Scientist: The target is YdaS, a Cro-superfamily transcriptional regulator from Hyphomicrobiales: MNVVLAFALRKAGGRIALAKKLNISPQAISQWREVPVHRVLEIERITGLSRSDLRPDIYPPHDDPRSVA

The starting antibody Fv is: VH: EVQLVQSGPELKKPGASVKVSCKASGYTLTDFEINWVRQAPGQGLEWMGWIAVPISKLTYADDFKGRFVFSLDTSVSTAYLQISSLKAEDTAVYYCEREDEESNWGQGTLVTVSS VL: DIQVTQSPSSLSASVGDRVTITCITSTDVSDNLNWYQQKPGKVPKLLISGDFTLQPGVPSRFSGSGSGTDFTLTISSLQPEDVATYYCLQQRGYTATFGQGTKVEIK

Predicted structure:
């Protein structure tokens, strides 16, 4: 898993804690390399980390030069 | 084995600056956040802020915005806390901490600010 | 910043007593609340991490519970070596907050 996902897991209380909150198995999370696209918004709600920090490739920050602003 | 080894105690006068080091070993420094925690004599723990390297964020708690600066030198696996314009109320033990499934604390650095 | 109210600030109990310490957060922290023990002159030691996970080497008389904004550390049978100050830590989002601490003594 990449360092962003590992960080998000720590903020959620660990792999088992996040799996419980998402109603999936901890083994399913062990297969992840990055925060899955379809889980970004729920993981944002759980961790308090912004979607742009979890997946900046999908949700660029407002002041990112790659965004429309 | 994960270790955080901090620099030794400092005795300073008001108005001076201090730089506390926290040398990490046993893991890749840039894979984890590094927290800084203050404890004044006889007082509780205060979270000062962190460098969250995985998301490239640096956050200071409200009471620590201004004279307190966190930095990293990855070439020597060391985090730093610099305090400028030292005041008597800055007298405290300062800890660096890495939280994972195993919480690792530095041994603490006593900074004493006295006339 | 998220506020954390820890109570009591101190307590005195007999060996074998059940001890409870509470932390109330100003907002839901998604059960991501840690408990630390600090003995006099020592660095803090993590006892219980998020999802109420007991750390390796921590005696089973320690447990964490709660949800949402209300969290409890329980020592089921207080021992002399448990004399310490206990802190909770919330760390949801980009900041973290310690409780004020609870000093536990043997009477």
């Amino acid at each position: 898993m990449n360092v962003v996902l590992a960080f998000a897991l720590r903020k959620a209380g660990g792999r088992i804690a996040l799996a419980k909150k998402l109603n999936i198995s901890p083994q399913a999370i062990s297969q992840w390399r990055e925060v899955p696209v379809h889980r970004v918004l729920e993981i944002e709600r759980i961790t308090g980390l912004s979607r742009s920090d979890l997946r900046p490739d999908i949700y660029p920050p407002h002041d990112d030069p790659r965004s429309v602003a | 084995e994960v270790q955080l080894v901090q620099s030794g105690p400092e005795l300073k006068k008001p108005g001076a600056s201090v730089k506390v080091s926290c040398k990490a070993s046993g893991y890749t420094l840039t894979d984890f956040e590094i927290n800084w925690v203050r404890q004044a004599p006889g007082q509780g723990l205060e979270w000062m802020g962190w460098i969250a390297v995985p998301i490239s964020k640096l956050t200071y708690a409200d009471d620590f915005k201004g004279r307190f600066v966190f930095s990293l030198d990855t070439s020597v696996s060391t985090a730093y806390l610099q305090i400028s314009s030292l005041k008597a109320e800055d007298t405290a033990v300062y800890y660096c901490e890495r939280e994972d499934e195993e919480s690792n604390w530095g041994q603490g650095t006593l900074v004493t600010v006295s006339s | 910043d998220i506020q954390v109210t820890q109570s009591p600030s101190s307590l005195s109990a007999s060996v074998g007593d059940r001890v409870t310490i509470t932390c109330i957060t100003s907002t839901d922290v998604s059960d991501n609340l840690n408990w630390y023990q600090q003995k006099p002159g020592k660095v803090p030691k993590l006892l219980i991490s998020g999802d109420f996970t007991l750390q390796p080497g921590v005696p089973s008389r320690f447990s964490g519970s709660g949800s949402g904004t209300d969290f409890t550390l329980t020592i089921s049978s207080l021992q002399p070596e448990d004399v310490a100050t206990y802190y909770c830590l919330q760390q949801r989002g980009y900041t973290a907050t310690f409780g004020q601490g609870t000093k536990v003594e043997i009477k």

How does it sit?

Colleague: Structures and binding outcomes here are computed, not measured. Numbering is sequential along each chain; H: and L: mark heavy and light chains, and target residues have no prefix. The heavy chain covers Val3, Val4 and Phe7 and forms salt bridges with Arg10 and Asp53. The light chain holds Lys11, Lys21 and much of the stretch from Arg45 to Asp53.

Scientist: H:Phe32 rests against Arg10, L:Ser30 hydrogen-bonds to Lys21 and Ile46, and L:Asn32 and L:Gln91 to Lys11. What do H:F32L, L:S30N, L:N32A and L:Q91L together do to affinity?

Colleague: They lower predicted affinity. L:Asn30 keeps both bonds and L:Leu91 adds Lys11 packing, but H:Leu32 leaves Arg10 and L:Ala32 loses its bond. No single replacement can be blamed.

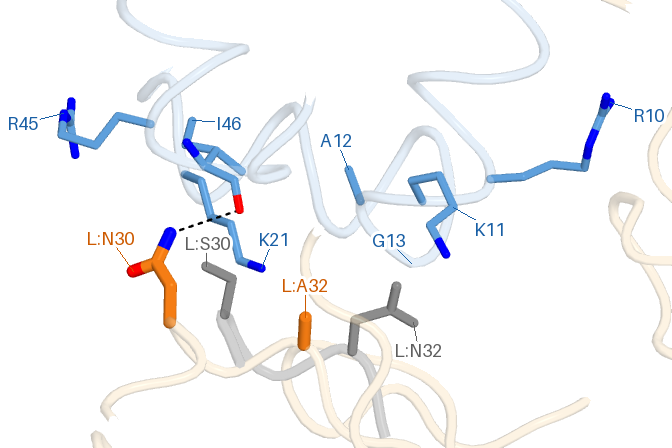
L:S30N and L:N32A near Lys11, Lys21 and Ile46, with old side chains gray, new ones orange and target residues blue. These views use one predicted model apiece and draw its polar contacts as dashes; some don't hold up in repeat predictions, and the text doesn't count them.

Scientist: H:Lys57 forms the salt bridge with Asp53. Judge H:K57R: does binding drop?

Colleague: No, predicted binding holds steady, so the starting design stays. Arginine keeps that bridge and adds one with Asp64, apparently for little benefit.

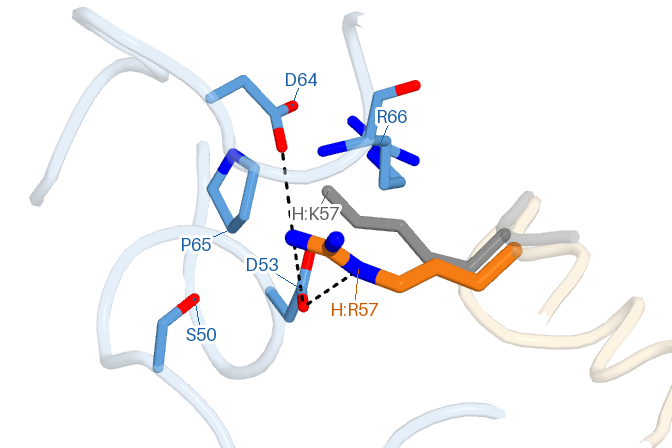
H:K57R near Asp53 and Asp64.

Scientist: Should H:K57E, replacing that same partner of Asp53, bind worse than the best design so far?

Colleague: Yes, far worse in the prediction. The bridge disappears, and Asp53 probably repels the glutamate.

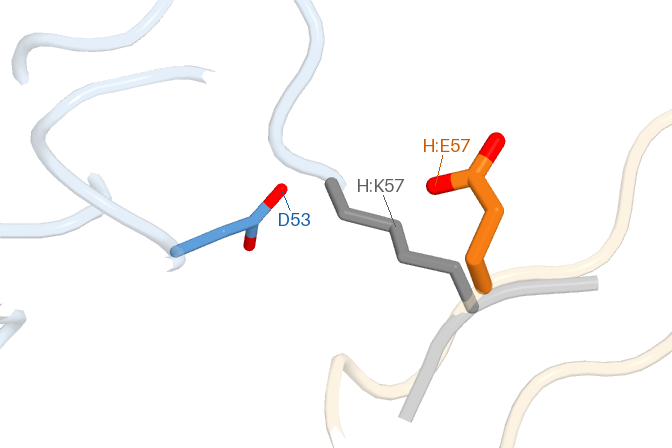
H:K57E near Asp53.

Scientist: H:Asp31 touches Val3 and Arg10, H:Glu33 touches Phe7 and Arg10, L:Asn32 bonds to Lys11, and L:Asp51 meets Ala17. Do H:D31G, H:E33D, L:N32R and L:D51Y together leave binding unchanged?

Colleague: No, modelled binding goes down. H:Asp33 keeps both contacts, but H:Gly31 only grazes Arg10, L:Tyr51 loses contact, and L:Arg32 brings positive charge near Lys21. Any of these could contribute.

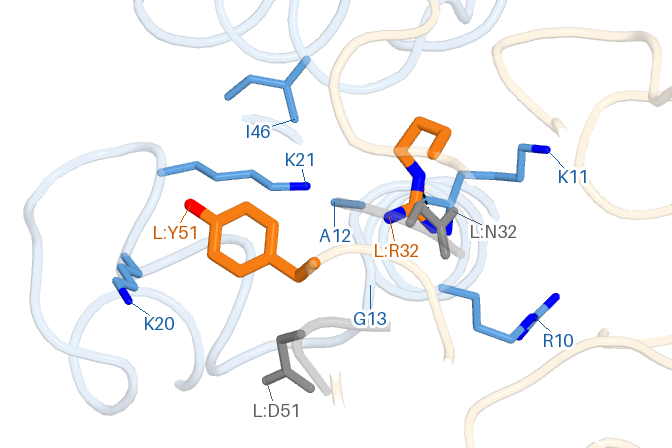
L:N32R and L:D51Y near Lys11, Ala12 and Lys21.

Scientist: L:Gln91 bonds to Lys11 through its own backbone. Does L:Q91F improve binding?

Colleague: Yes, it is predicted to, and this becomes the best design so far. The bond persists, and the ring lies against Lys11, plausibly covering its nonpolar stem. L:Asp31 gains a salt bridge with Lys21, while L:Ser30 and L:Asn32 lose hydrogen bonds.

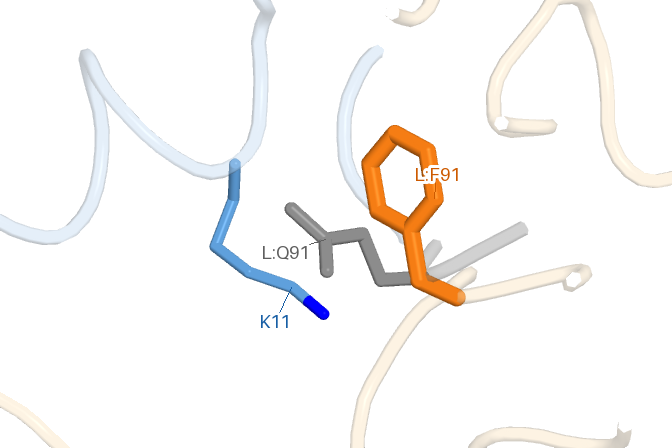
L:Q91F beside Lys11.

Scientist: L:Asn32 now only brushes Lys11, Ile46 and Thr47. What does L:N32Y do to affinity?

Colleague: It lowers computed affinity. Tyrosine meets Ala12 and bonds to Lys21 and Ile46, but L:Arg92 loses its Ile46 bond and Gly48 packing. The two may compete for space.

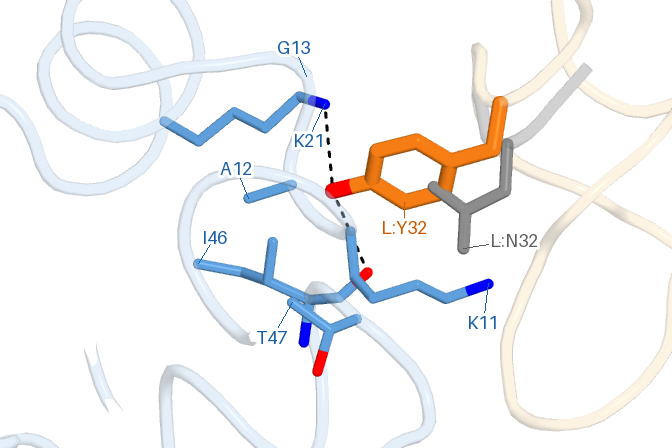
L:N32Y near Ala12, Lys21 and Ile46.

Scientist: L:Tyr94 lies against Leu49 and hydrogen-bonds to Ser50 and Asp53. Judge L:Y94F: does binding drop?

Colleague: Yes, predicted binding drops sharply. The ring still packs there, but the hydrogen bonds vanish, suggesting the hydroxyl matters greatly.

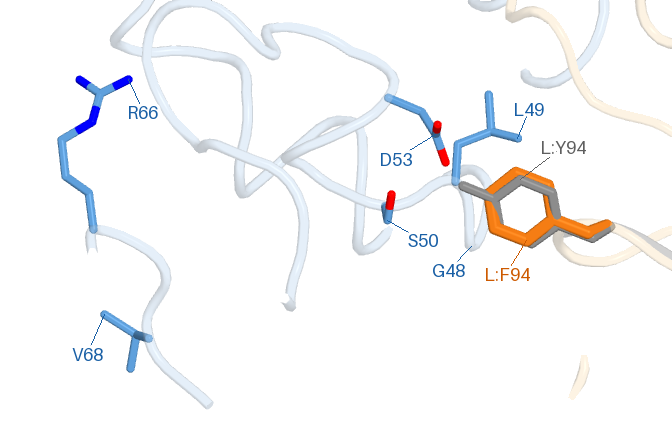
L:Y94F near Leu49, Ser50 and Asp53.

Scientist: The backbone of L:Gly93 bonds to Lys11 and Thr47. Should L:G93W bind worse than the best design so far?

Colleague: Yes, it is expected to bind much worse. Tryptophan reaches Glu44, Gly48 and Arg66, but both bonds go, as does the H:Glu33 bridge to Arg10. Its bulk probably prevents the backbone's close approach.

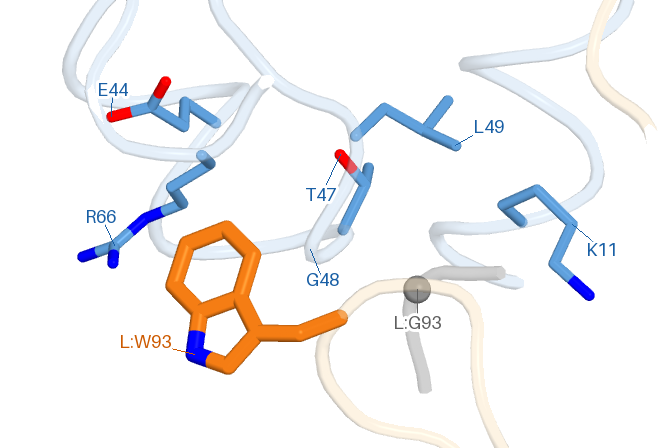
L:G93W near Lys11, Glu44, Thr47 and Gly48.

Scientist: H:Ile55 contacts Val4, Phe7 and Asp53, H:Asp100 grazes Arg10, L:Asn32 brushes Lys11, and L:Tyr94 holds Ser50 and Asp53. Do H:I55T, H:D100Q, L:N32L and L:Y94R together leave binding unchanged?

Colleague: No, modelled binding falls steeply. L:Arg94 pairs with Asp53 and L:Leu32 meets Ala12 and Thr47, but H:Thr55 only skims Val3 and H:Gln100 has no lasting contact. Lost Phe7 packing and Ser50 bonds are plausible causes.

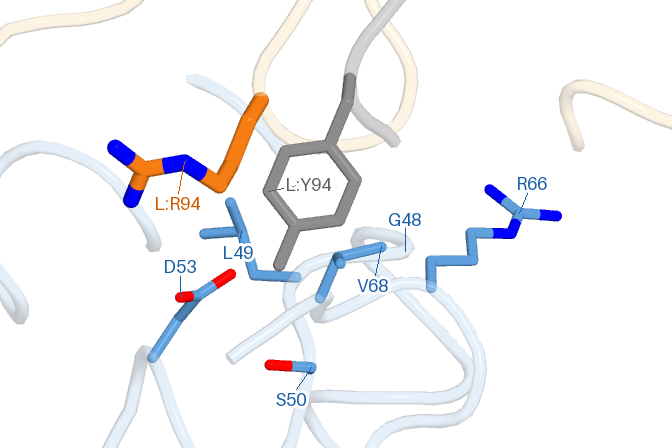
L:Y94R near Ser50 and Asp53.

Scientist: L:Arg92 bonds to the backbones of Arg45 and Ile46 and lies along Thr47 and Gly48. Does L:R92I improve binding?

Colleague: No, it makes predicted binding worse. Isoleucine makes only glancing contacts, perhaps because it is too short to cover this stretch.

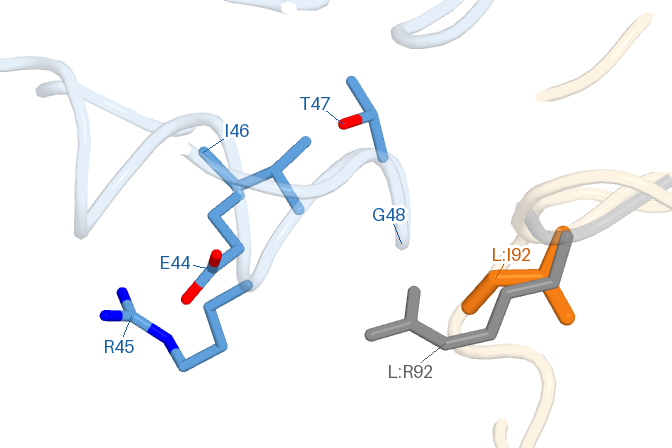
L:R92I beside Arg45 through Gly48.

Scientist: L:Ser30 currently has no stable contact. What does L:S30Y do to affinity?

Colleague: Nothing meaningful in the prediction, so it isn't kept. It packs against Arg45 and Ile46 and bonds to Lys21, but L:Asp31 loses its Lys21 bridge, possibly cancelling the gain.

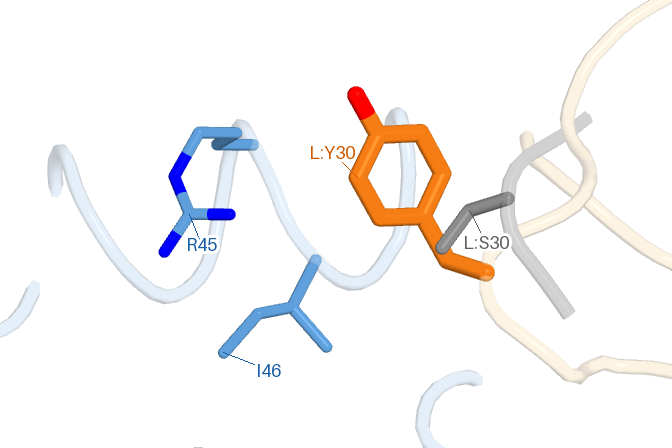
L:S30Y near Arg45 and Ile46.

Scientist: H:Pro54 touches Val3 and Phe7, H:Lys57 touches Asp53 and Val68, L:Asn32 brushes Lys11, and L:Arg92 follows Arg45 through Gly48. Judge H:P54I, H:K57M, L:N32S and L:R92Q together: does binding drop?

Colleague: Yes, computed binding drops greatly. The variant cannot be placed reliably on the target, so contacts cannot explain why.

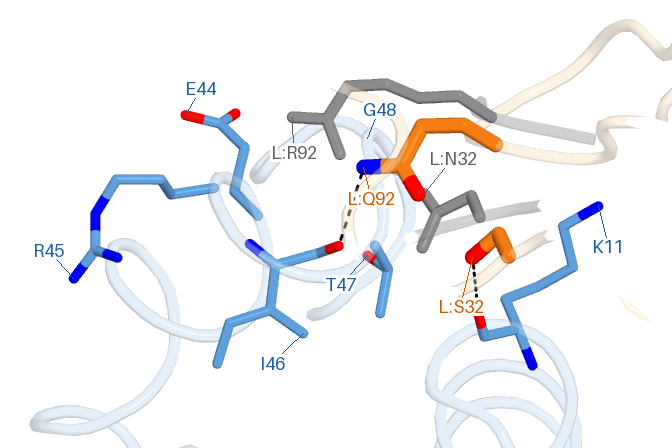
L:R92Q and L:N32S near Lys11, Ile46 and Thr47.

Scientist: H:Glu99 hardly reaches Arg10. Should H:E99Q bind worse than the best design so far?

Colleague: No, predicted binding is about the same, and glutamate stays. Glutamine also just grazes Arg10, so this charge seems unimportant.

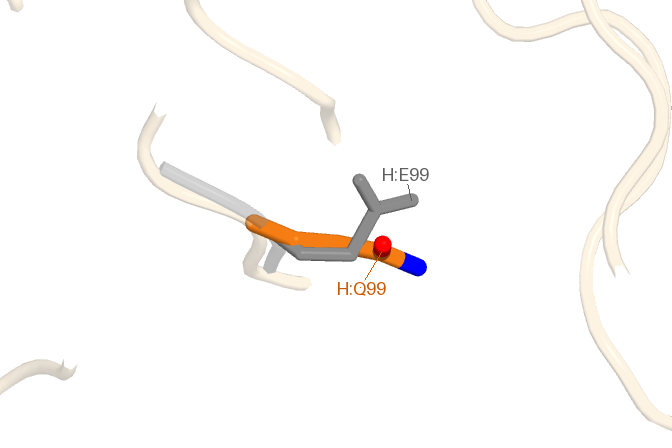
The H:E99Q replacement in close-up.

Scientist: Back to L:Tyr94, against Leu49, Ser50 and Asp53. Does L:Y94Q leave binding unchanged?

Colleague: No, expected binding goes far down. Glutamine bonds to Asp53 but loses Leu49 and Ser50. This site apparently needs ring and hydroxyl together.

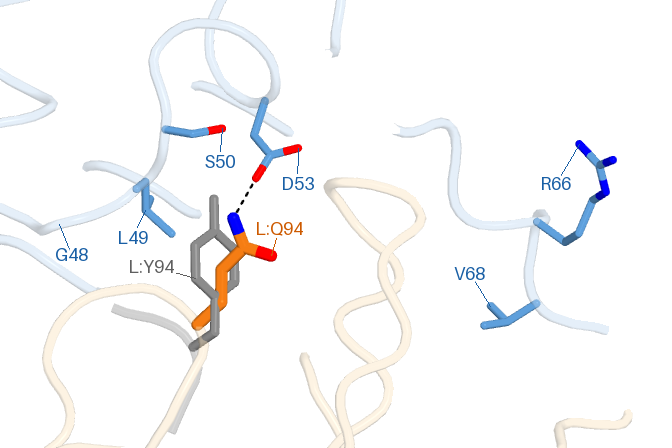
L:Y94Q near Leu49, Ser50 and Asp53.

Scientist: Does L:G93R, replacing the glycine bonded to Lys11 and Thr47, improve binding?

Colleague: No, it makes modelled binding far worse. The binder shifts, both bonds disappear, and arginine merely brushes Gly48. Again, a large side chain seems not to fit.

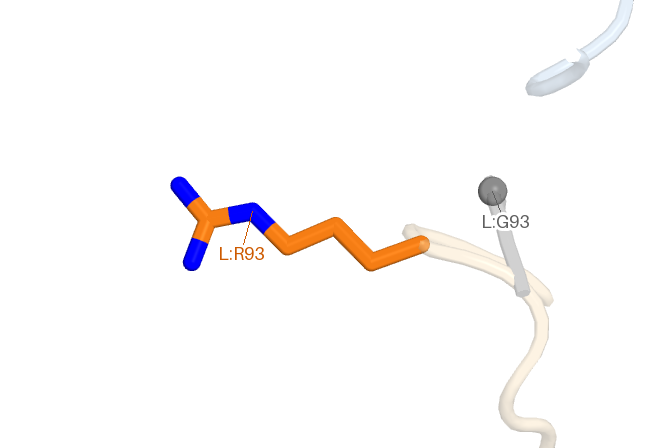
L:G93R, with the old binder laid onto the new pose.

Scientist: H:Glu33 rests on Phe7 and forms a salt bridge with Arg10. What does H:E33F do to affinity?

Colleague: It lowers predicted affinity sharply. Phenylalanine touches both, but the bridge is gone, the binder moves, and H:Ala52 and H:Pro54 leave Phe7. The charge pair probably helps position the heavy chain.

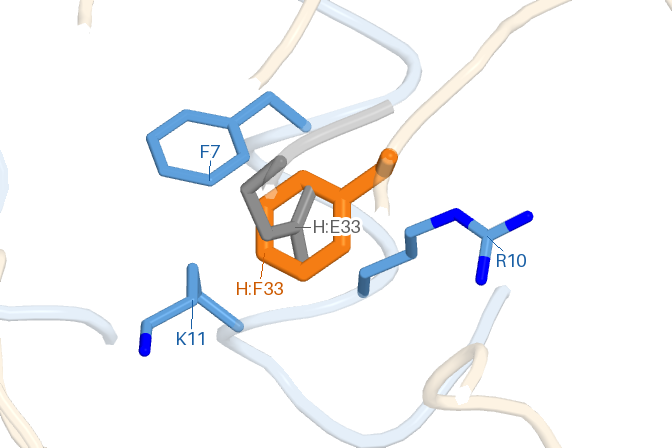
H:E33F near Phe7 and Arg10.

Scientist: H:Ile55 sits against Val4, Phe7 and Asp53. Judge H:I55G: does binding drop?

Colleague: Yes, steeply, by prediction. Glycine makes no lasting contact, and H:Ala52 and H:Pro54 lose Phe7. Isoleucine likely supplies nonpolar bulk and steadies the loop.

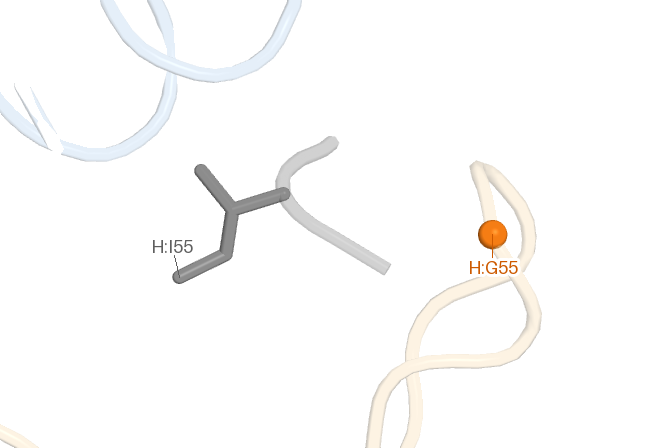
H:I55G, with the old binder laid onto the new pose.

Scientist: H:Lys57 touches Asp53 and Val68, L:Arg92 follows Arg45 through Gly48, and H:Glu101 and L:Ala96 lack stable contacts. Should the variant with H:K57R, H:E101D, L:R92F and L:A96N bind worse than the best design so far?

Colleague: No, it is predicted to bind better, and all four are kept. L:Phe92 trades hydrogen bonds for packing across Ile46, Thr47 and Gly48, and L:Asn96 bonds to Lys11. H:Arg57 keeps the Asp53 bridge, while H:Asp101 stays out of contact. H:K57R alone is neutral in the starting design, so the light-chain replacements are plausible contributors, but neither is isolated.

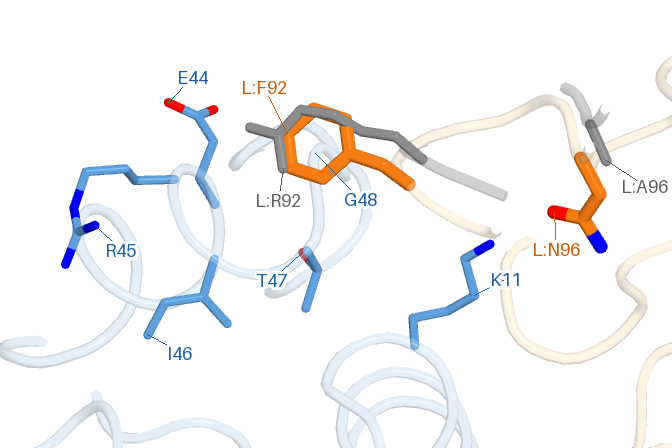
L:R92F and L:A96N near Lys11, Ile46, Thr47 and Gly48.

Scientist: Which design is best overall?

Colleague: That one, which carries H:K57R, H:E101D, L:Q91F, L:R92F and L:A96N. Its interface is confidently modelled, and it is predicted to bind better than the start: VH: EVQLVQSGPELKKPGASVKVSCKASGYTLTDFEINWVRQAPGQGLEWMGWIAVPISRLTYADDFKGRFVFSLDTSVSTAYLQISSLKAEDTAVYYCEREDDESNWGQGTLVTVSS VL: DIQVTQSPSSLSASVGDRVTITCITSTDVSDNLNWYQQKPGKVPKLLISGDFTLQPGVPSRFSGSGSGTDFTLTISSLQPEDVATYYCLQFFGYTNTFGQGTKVEIK

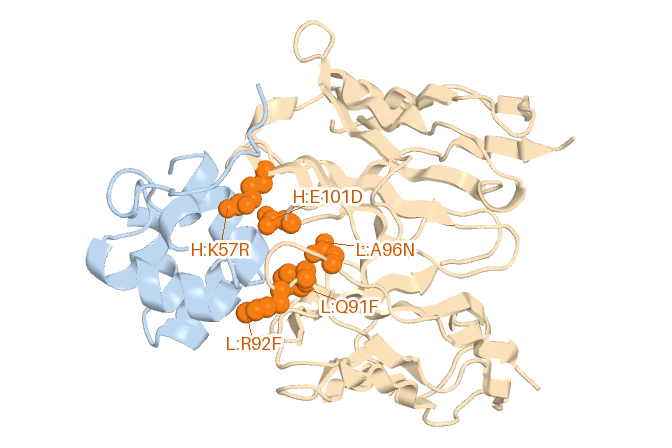
The final complex, with target pale blue, binder pale orange and side chains that differ from the start as orange spheres.

Scientist: What does this target want from a binder?

Colleague: In the light chain, the predictions favor L:Gly93 for close backbone bonding to Lys11 and Thr47, L:Tyr94 for packing and hydrogen bonding at Leu49, Ser50 and Asp53, and L:Phe91 against Lys11. L:Phe92 and L:Asn96 are supported only in combination.

In the heavy chain, they favor an acid at H:33 facing Arg10, a positive side chain at H:57 facing Asp53, and nonpolar bulk at H:55 over Phe7.

They argue against large side chains at L:93, replacing the tyrosine at L:94, and breaking either charge pair. Extra contacts alone are no reason to keep a replacement: tyrosine at L:30 or L:32 touches more of the target without improving predicted binding.